The target is arsenate reductase from an unclassified Chloroflexota bacterium.

Target sequence: MQVFGLPDSAATRKAVRFFRDRRIPLHVVDLRVRPIAPAELRRFAERLGARALLDEGGRAYRDAGLAWLRLDEAELIERLLAEPRLLRLPLVHRANRVTVGADEAGWRSLLAEPR

Starting nanobody, numbered sequentially along the chain: QVQLVESGGGLVQPGGSLRLSCAASGFTFSVSVMTWVRQAPGKGPEWIAVIYVLGAVQRTDSTKGRFTISRDNAKNTLYLQMTSLKPEDTALYYCAKYNIMTGKLNYRGPGTQVTVSS

Folding the sequences together gives this model.
């Protein structure tokens, strides 16, 4: 199981605590240290759509002026790869299952072993 | 060999309904992002809808919610449910495998003709 996030993201910290409290082996990726790879982001985008990965309520979204731009999905993915603060953190996957953002119900669904 | 084969088109009166089908083979359909596109005579292609791997959808505003994309992964089939059809919906409709990272269509079928005539 991998968790992609930032240390100052409250939702990221909650996800890490949730899985560690339940003794789930997990790999935490600090996006300040290692950016998410295109293939890694593709996993989430193909499952949910790139716009579902975008934190429209965040400061990075407002500072980038994205409400005033007409970005196609590939252009949006380029922005998400370049600036992790645009992502709805954390991004969590276990095998082919994914969750985005503060989704405790989704995290609970990941506790079942991969199929 | 990748193949996409559309069916379910035809002649329909305004206000009618059609369900288009797209049978897929030669690739792993259940992990592919799929889309419907139409092309009217003398016009460029127009994107209609996309369905992601987990079933989320996005649709063009131009059809005003009258068309619904869906998928059946067990049958390797993509669908477009069309309702309240209008003459401006007359076009060749085709399905395609969508590359989300590049924004390009990897494969497409030959299409099925929809003609809405009063």
């Amino acid at each position: 199981m991998q968790v992609f996030g930032l240390p100052d993201s409250a939702a990221t910290r909650k996800a890490v605590r949730f899985f560690r409290d339940r003794r789930i082996p997990l790999h935490v990726v600090d996006l300040r240290v290692r950016p998410i790879a295109p293939a890694e982001l593709r996993r989430f985008a193909e499952r949910l759509g790139a716009r579902a990965l975008l934190d429209e309520g965040g400061r990075a979204y407002r500072d980038a002026g994205l409400a005033w731009l007409r970005l196609d999905e590939a252009e949006l993915i380029e922005r998400l790869l370049a600036e992790p603060r645009l992502l709805r953190l954390p991004l969590v996957h276990r095998a082919n299952r994914v969750t985005v953002g503060a989704d405790e119900a989704g995290w609970r669904s990941l506790l079942a072993e991969p199929r | 060999q990748v193949q996409l084969v559309e069916s379910g088109g035809g002649l329909v009166q305004p206000g009618g309904s059609l369900r288009l089908s797209c049978a897929a083979s030669g690739f792993t359909f259940s992990v592919s992002v799929m889309t419907w596109v139409r092309q009217a005579p003398g016009k460029g292609p127009e994107w209609i809808a996309v369905i992601y791997v987990l079933g989320a959808v996005q649709r063009t505003d131009s059809t005003k919610g009258r068309f619904t994309i869906s998928r059946d992964n067990a049958k390797n089939t993509l669908y477009l449910q069309m309702t309240s059809l209008k003459p401006e919906d007359t076009a060749l409709y085709y399905c395609a495998k969508y590359n989300i990272m590049t924004g390009k269509l990897n494969y497409r079928g030959p299409g099925t003709q929809v003609t809405v005539s009063s």

Nothing here has been measured in a laboratory: the structures and all effects on binding are computed predictions.

## Candidate 1: Y52R

Q: With the starting nanobody as our template, what does Y52R do in CDR2?

A: It is predicted to be very harmful. The binder's Y52 rests against the target's L48, G49 and E73 and hydrogen bonds to E73. Arginine could in principle pair with that glutamate, yet no reliable bound arrangement emerges. A flexible, charged chain is probably a poor substitute for the broad ring.

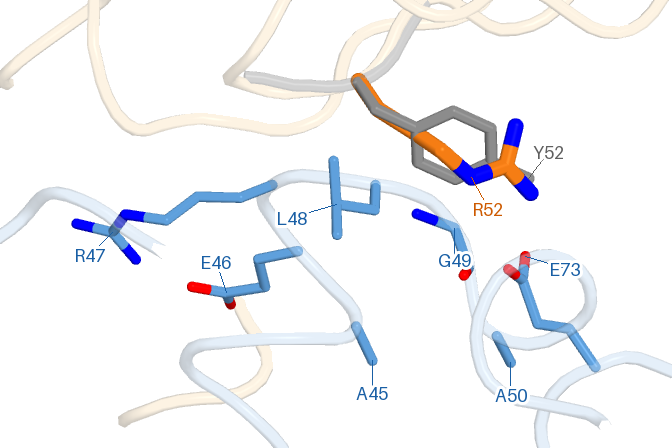
Y52R is overlaid on the template's pose near target L48, G49 and E73, with the old side chain gray, the new one orange and target residues blue. These views use one predicted model apiece and draw its polar contacts as dashes; the discussion ignores those that don't recur across predictions.

## Candidate 2: L54N and T102R

Q: What about L54N in CDR2 together with T102R in CDR3?

A: The pair is computed to be highly unfavorable. In the template, L54 lies against target R47, their backbones hydrogen bonded, while T102 only grazes target A74. The candidate cannot be placed with confidence. Losing leucine's nonpolar surface may matter, but the added arginine could also be responsible.

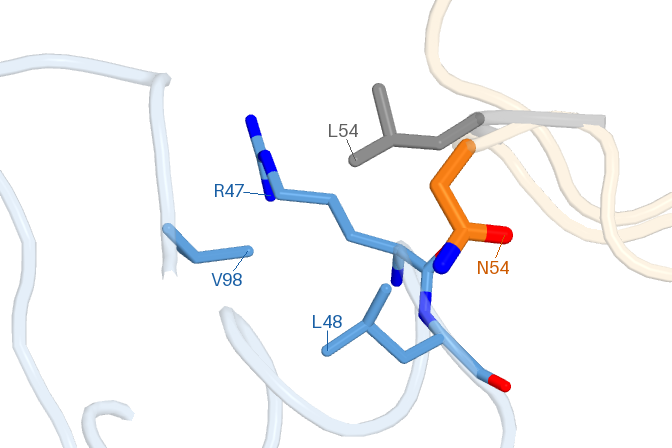
L54N is superimposed on the template's pose beside target R47, L48 and V98.

## Candidate 3: Q58Y and M101W

Q: How do two aromatic changes fare, Q58Y in CDR2 and M101W in CDR3?

A: They are predicted to be strongly deleterious. The binder's Q58 brushes target R51, whereas M101 nestles among target P38, R42 and I77. With both replaced, the pose becomes uncertain. Rigid tryptophan may not fit where methionine can bend, though neither change is tested alone.

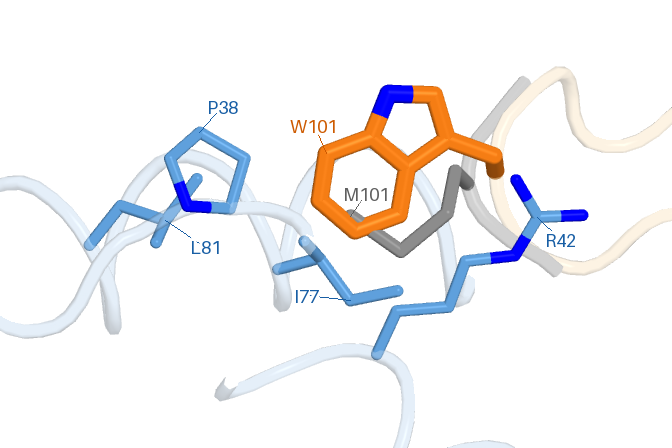
M101W is shown with target P38, R42, I77 and L81.

## Candidate 4: Y52R and T102M

Q: Suppose Y52R comes with T102M in CDR3. What follows?

A: This too is predicted to be very harmful, and no dependable complex appears. Methionine offers more nonpolar surface where threonine skims target A74, but it does not make up for Y52R, which removes the ring from target L48, G49 and E73 and is damaging on its own.

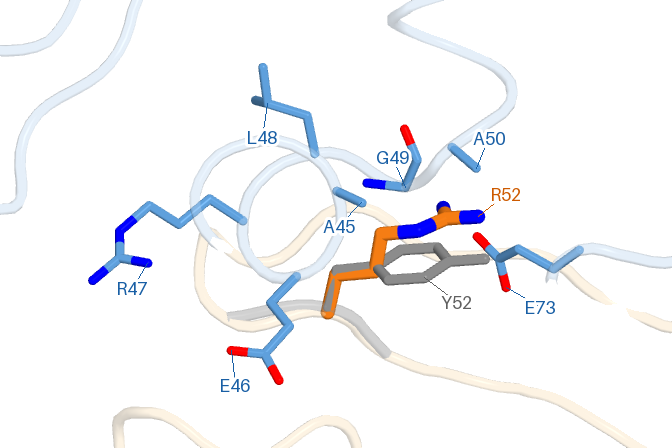
Y52R is laid onto the template's pose beside target A45 through A50 and E73.

## Candidate 5: Y52S and L54D

Q: What happens when CDR2 takes two small polar residues, Y52S and L54D?

A: The result is computed to be highly unfavorable, with no trustworthy pose. Serine is probably too short to cover target L48 and G49 or reach E73 as tyrosine does. Aspartate might attract target R47, but it gives up leucine's nonpolar contact there. The two effects cannot be separated.

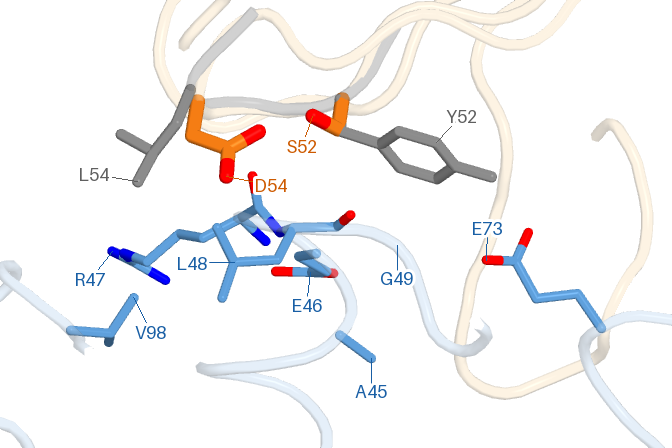
Y52S and L54D are overlaid on the template's pose near target R47, L48, G49 and E73.

## Candidate 6: Y52L and I100L

Q: Y52L and the CDR3 change I100L both supply hydrophobic side chains. What should we expect?

A: Together they are predicted to be severely deleterious. The binder's I100 sits against target A45, E46, E73 and I77, sharing E73 with Y52. With leucine at both positions, the nanobody's placement is unresolved, which suggests that hydrophobicity alone is not enough for at least one of them.

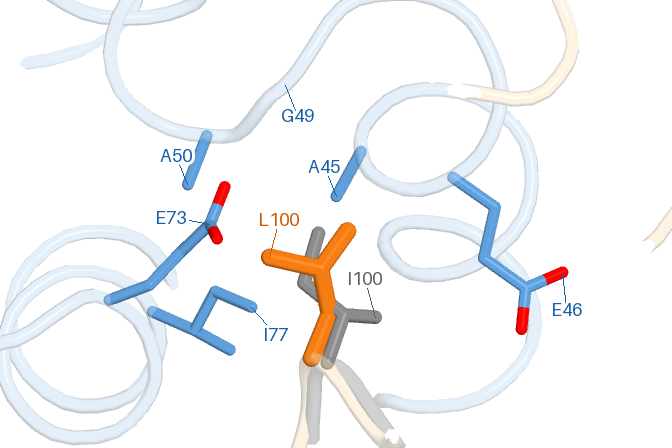
I100L is superimposed on the template's pose among target A45, E46, E73 and I77.

## Candidate 7: N99W and I100R

Q: How does CDR3 respond to the neighboring changes N99W and I100R?

A: They are predicted to be very harmful. The binder's N99 makes only glancing contact with target R42, and tryptophan adds considerable bulk. Arginine at 100 could complement target E46 and E73, but also brings charge toward nonpolar A45 and I77. Without a credible pose, either explanation remains a guess.

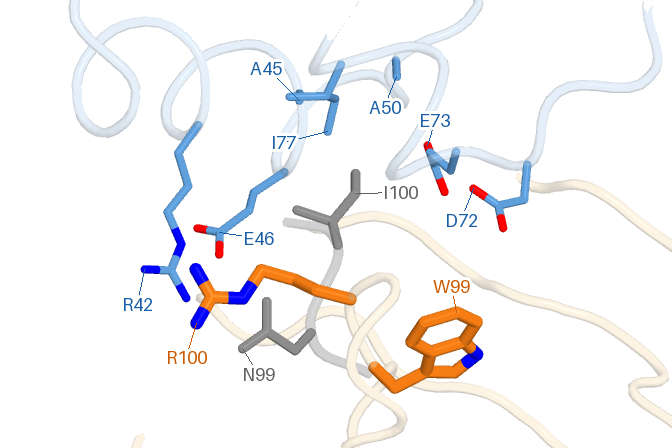
N99W and I100R are laid onto the template's pose near target R42, E46, E73 and I77.

## Candidate 8: Y98D

Q: What is the effect of a single CDR3 change, Y98D?

A: It is computed to be unfavorable, though less so than the preceding changes. The binder's Y98 lightly touches target E73, and aspartate keeps no consistent contact with the target. Repulsion from E73 or weaker support for the loop may contribute.

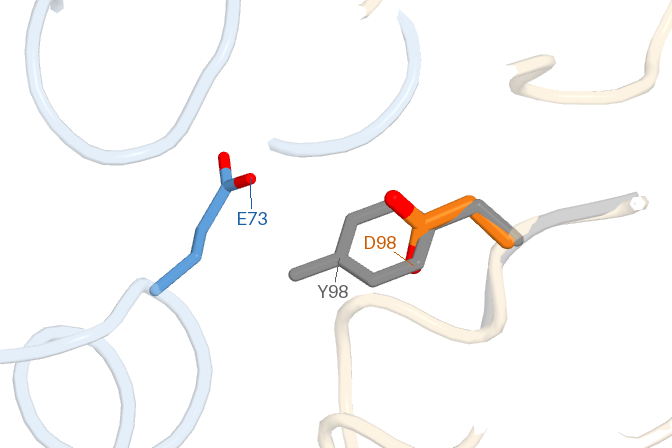
Y98D is shown beside target E73.

## Candidate 9: I100L and M101Y

Q: And if I100L is combined with M101Y next door?

A: The combination is predicted to be strongly deleterious, so the starting nanobody is still the template. Both original side chains meet target I77, and between them they cover target P38, R42, A45, E46 and E73. No convincing complex forms, perhaps because shifted branching and a stiff ring match this helical surface poorly.

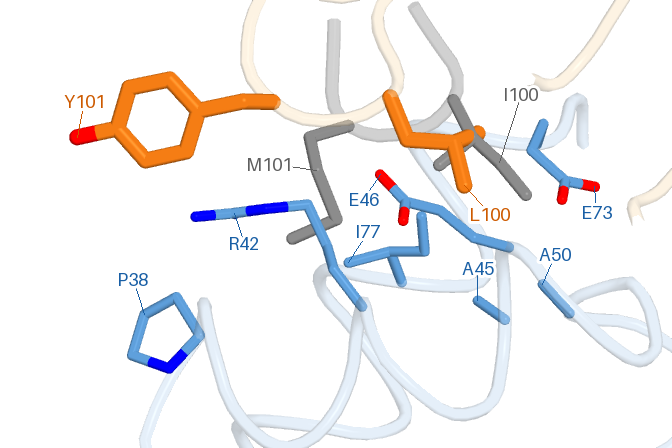
I100L and M101Y appear with target P38, R42, A45, E46, E73 and I77.

## Candidate 10: Q58R and N106E

Q: What comes of adding two charges, Q58R in CDR2 and N106E in CDR3?

A: This pair is predicted to be beneficial, and the candidate becomes the template. The binder's N106 has no lasting target contact, whereas E106 just reaches target R42, a plausible attraction. R58 replaces a light touch on target R51 with a nearby like charge, which does not readily explain a gain. Neither change can take the credit alone.

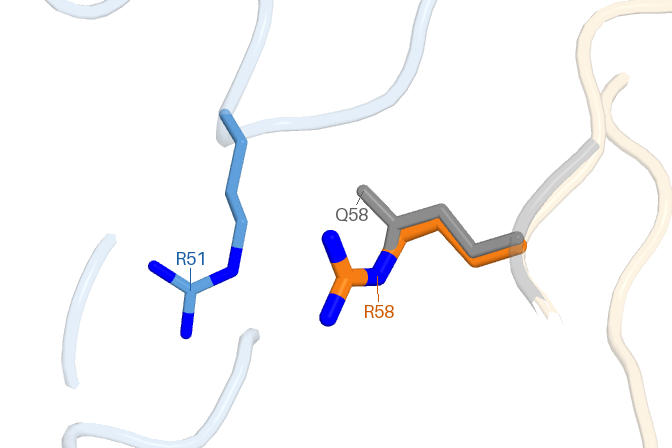
Q58R is shown next to target R51.

## Candidate 11: R58W and I100Y

Q: On this new template, how do R58W and I100Y fare?

A: They are computed to be highly unfavorable. Tryptophan removes the like charge beside target R51, while tyrosine puts a large ring where isoleucine fits against target A45, E46, E73 and I77. The pose is no longer reliable. Crowding at 100 is plausible, but position 58 may contribute.

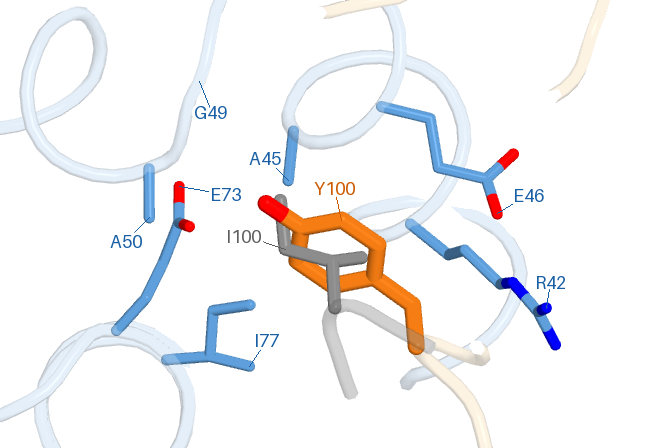
I100Y is overlaid on the template's pose among target A45, E46, E73 and I77.

## Candidate 12: Y52H

Q: Histidine is aromatic and can form hydrogen bonds. What does Y52H do?

A: It is predicted to be very harmful, leaving the complex poorly defined. The smaller, more polar ring probably cannot both cover target L48 and G49 and reach E73 as tyrosine does.

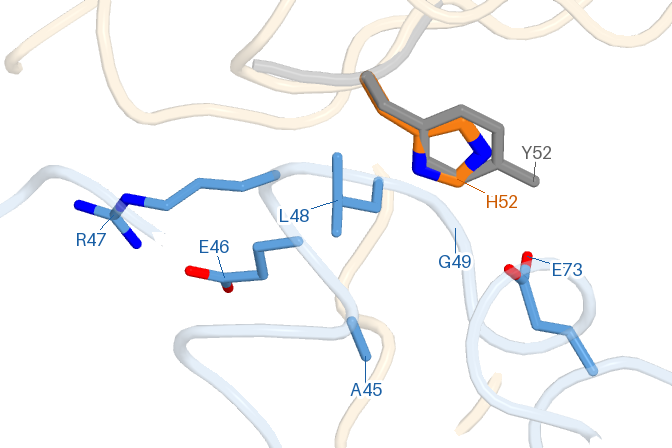
Y52H is superimposed on the template's pose near target L48, G49 and E73.

## Candidate 13: M101Y

Q: What happens when M101Y is made by itself?

A: Even alone, it is predicted to be severely deleterious. Methionine's contacts with target P38, R42 and I77 give way to an uncertain pose. This could account for candidate 9 without I100L, and it agrees with candidate 3: the site seems to prefer a slender, flexible chain to a ring.

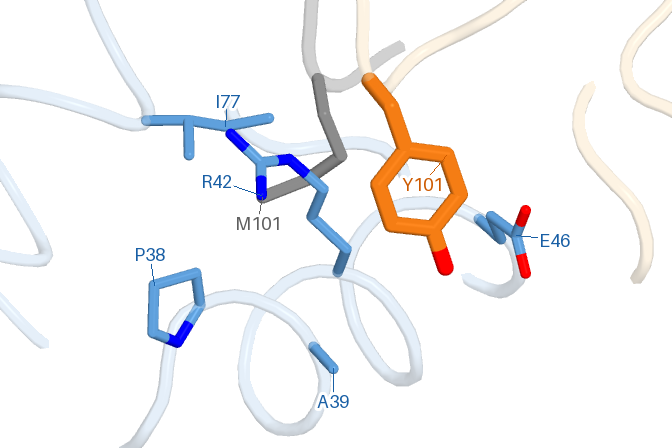
M101Y is shown with target P38, A39, R42, E46 and I77.

## Candidate 14: V31D

Q: Turning to CDR1, what should we expect from V31D?

A: The change is predicted to be helpful and joins the template. The binder's V31 grazes target E46, while aspartate lightly touches both E46 and R47. Attraction to R47 may outweigh the nearby acid, and a polar residue may suit this edge of the interface, though such faint contacts settle little.

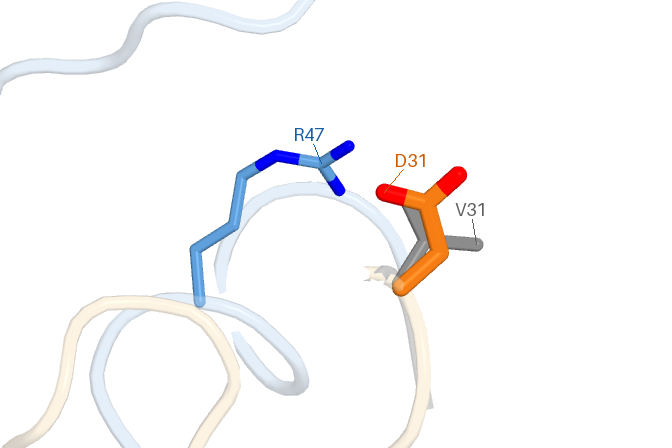
V31D is shown beside target R47.

## Candidate 15: Y52F and V53Y

Q: What if CDR2 loses a hydroxyl through Y52F and gains a ring through V53Y?

A: The outcome is computed to be highly unfavorable. F52 still lies against target L48, G49 and E73 and adds E46, but loses the hydrogen bond to E73. Y53 keeps valine's contacts with target E46 and R47, including the backbone bond to E46, and adds another hydrogen bond to E46. Elsewhere, binder Y98 settles against target E73 and I100 gains a backbone bond to target A74.

More contacts need not mean a better design. The missing hydroxyl or the bulk at 53 may outweigh them.

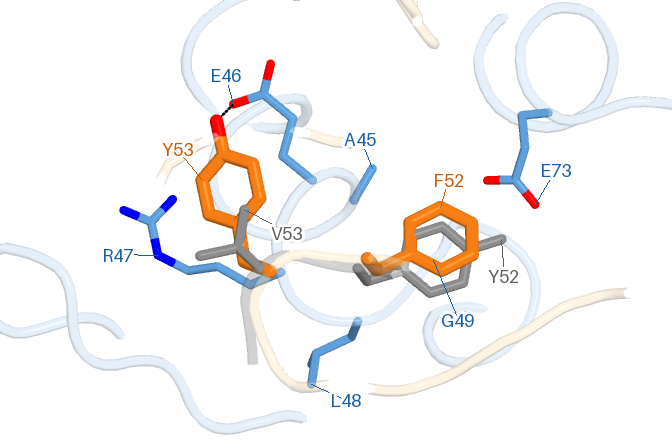
Y52F and V53Y appear with target A45 through G49 and E73.

## Candidate 16: V53H

Q: With Y52 left in place, what does V53H do?

A: It is predicted to be strongly deleterious. Histidine retains valine's contacts with target E46 and R47 and the backbone bond to E46, but neighboring binder L54 loses its backbone bond to target R47. A larger residue at 53 may disturb how the loop sits.

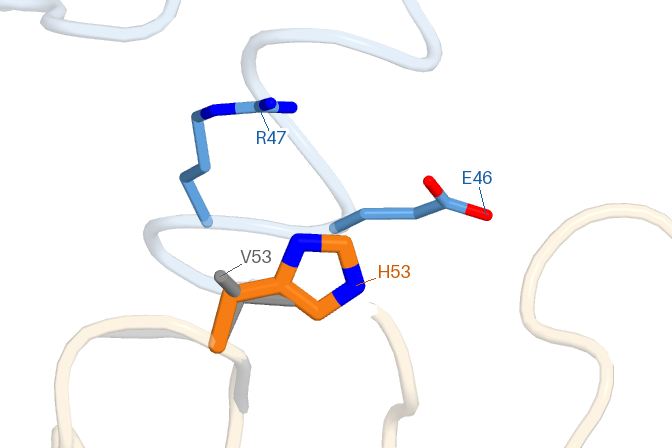
V53H is shown with target E46 and R47.

## Candidate 17: Y52D and I100V

Q: How do two shorter side chains fare, Y52D and I100V?

A: They are predicted to be very harmful, and no clear binding arrangement remains. Aspartate replaces the ring bonded to target E73 with a charge likely to repel it. Valine offers less surface to target A45 and I77, but its share of the loss is unknown.

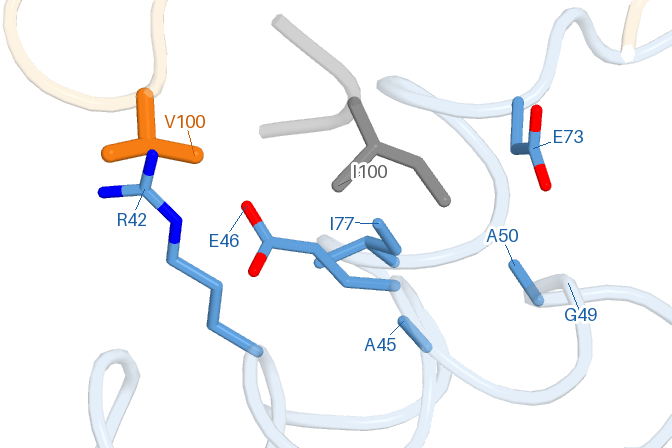
I100V is laid onto the template's pose among target A45, E46, E73 and I77.

## Candidate 18: Y52G and A56Y

Q: What follows if the tyrosine moves along CDR2, through Y52G and A56Y?

A: The move is computed to be highly unfavorable, with no dependable pose. Glycine leaves no side chain for target L48, G49 and E73. A ring at 56, where alanine only skims target L48, apparently cannot stand in.

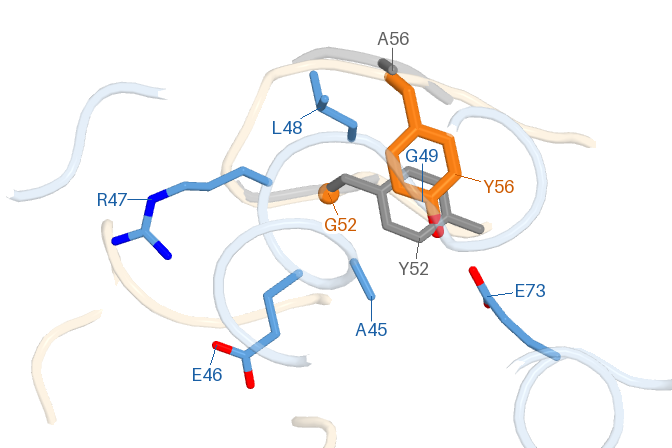
Y52G and A56Y are overlaid on the template's pose near target L48, G49 and E73.

## The best design and what the target wants

Candidate 14, carrying V31D, Q58R and N106E, ranks highest. It is predicted to be far better than the starting nanobody, and its interface is modelled with confidence.

Final sequence: QVQLVESGGGLVQPGGSLRLSCAASGFTFSDSVMTWVRQAPGKGPEWIAVIYVLGAVRRTDSTKGRFTISRDNAKNTLYLQMTSLKPEDTALYYCAKYNIMTGKLEYRGPGTQVTVSS

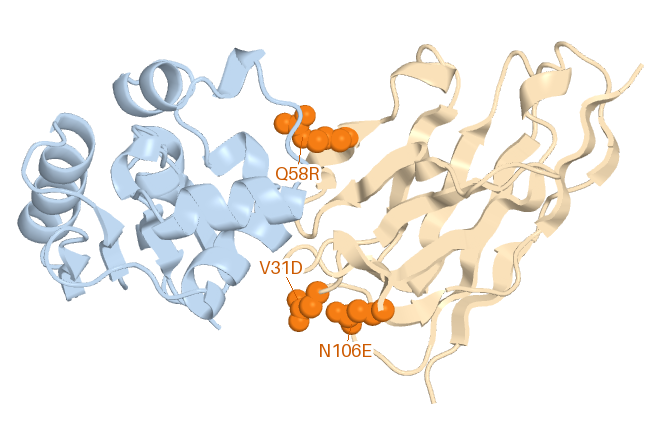
The whole complex shows the target in pale blue and the binder in pale orange, with V31D, Q58R and N106E as orange spheres.

The predictions favor keeping the central contacts of CDR2 and CDR3. Binder position 52 favors tyrosine, with its ring against target L48 and G49 and a hydrogen bond to E73. Compact V53 and nonpolar L54 make backbone bonds to target E46 and R47, while V33, never varied, also rests on E46. In CDR3, branched I100 and flexible M101 cover the target helices around R42, A45 and I77. The case for L54 and I100 is less direct, since neither is changed alone.

At the edges, the predictions favor charged residues: D31 near target R47, and the pair of E106 near target R42 and R58, which in the final model lies against target R51 despite their like charges. They disfavor replacing Y52, placing rings at 53 or 101, and putting aspartate at binder position 98, near target E73.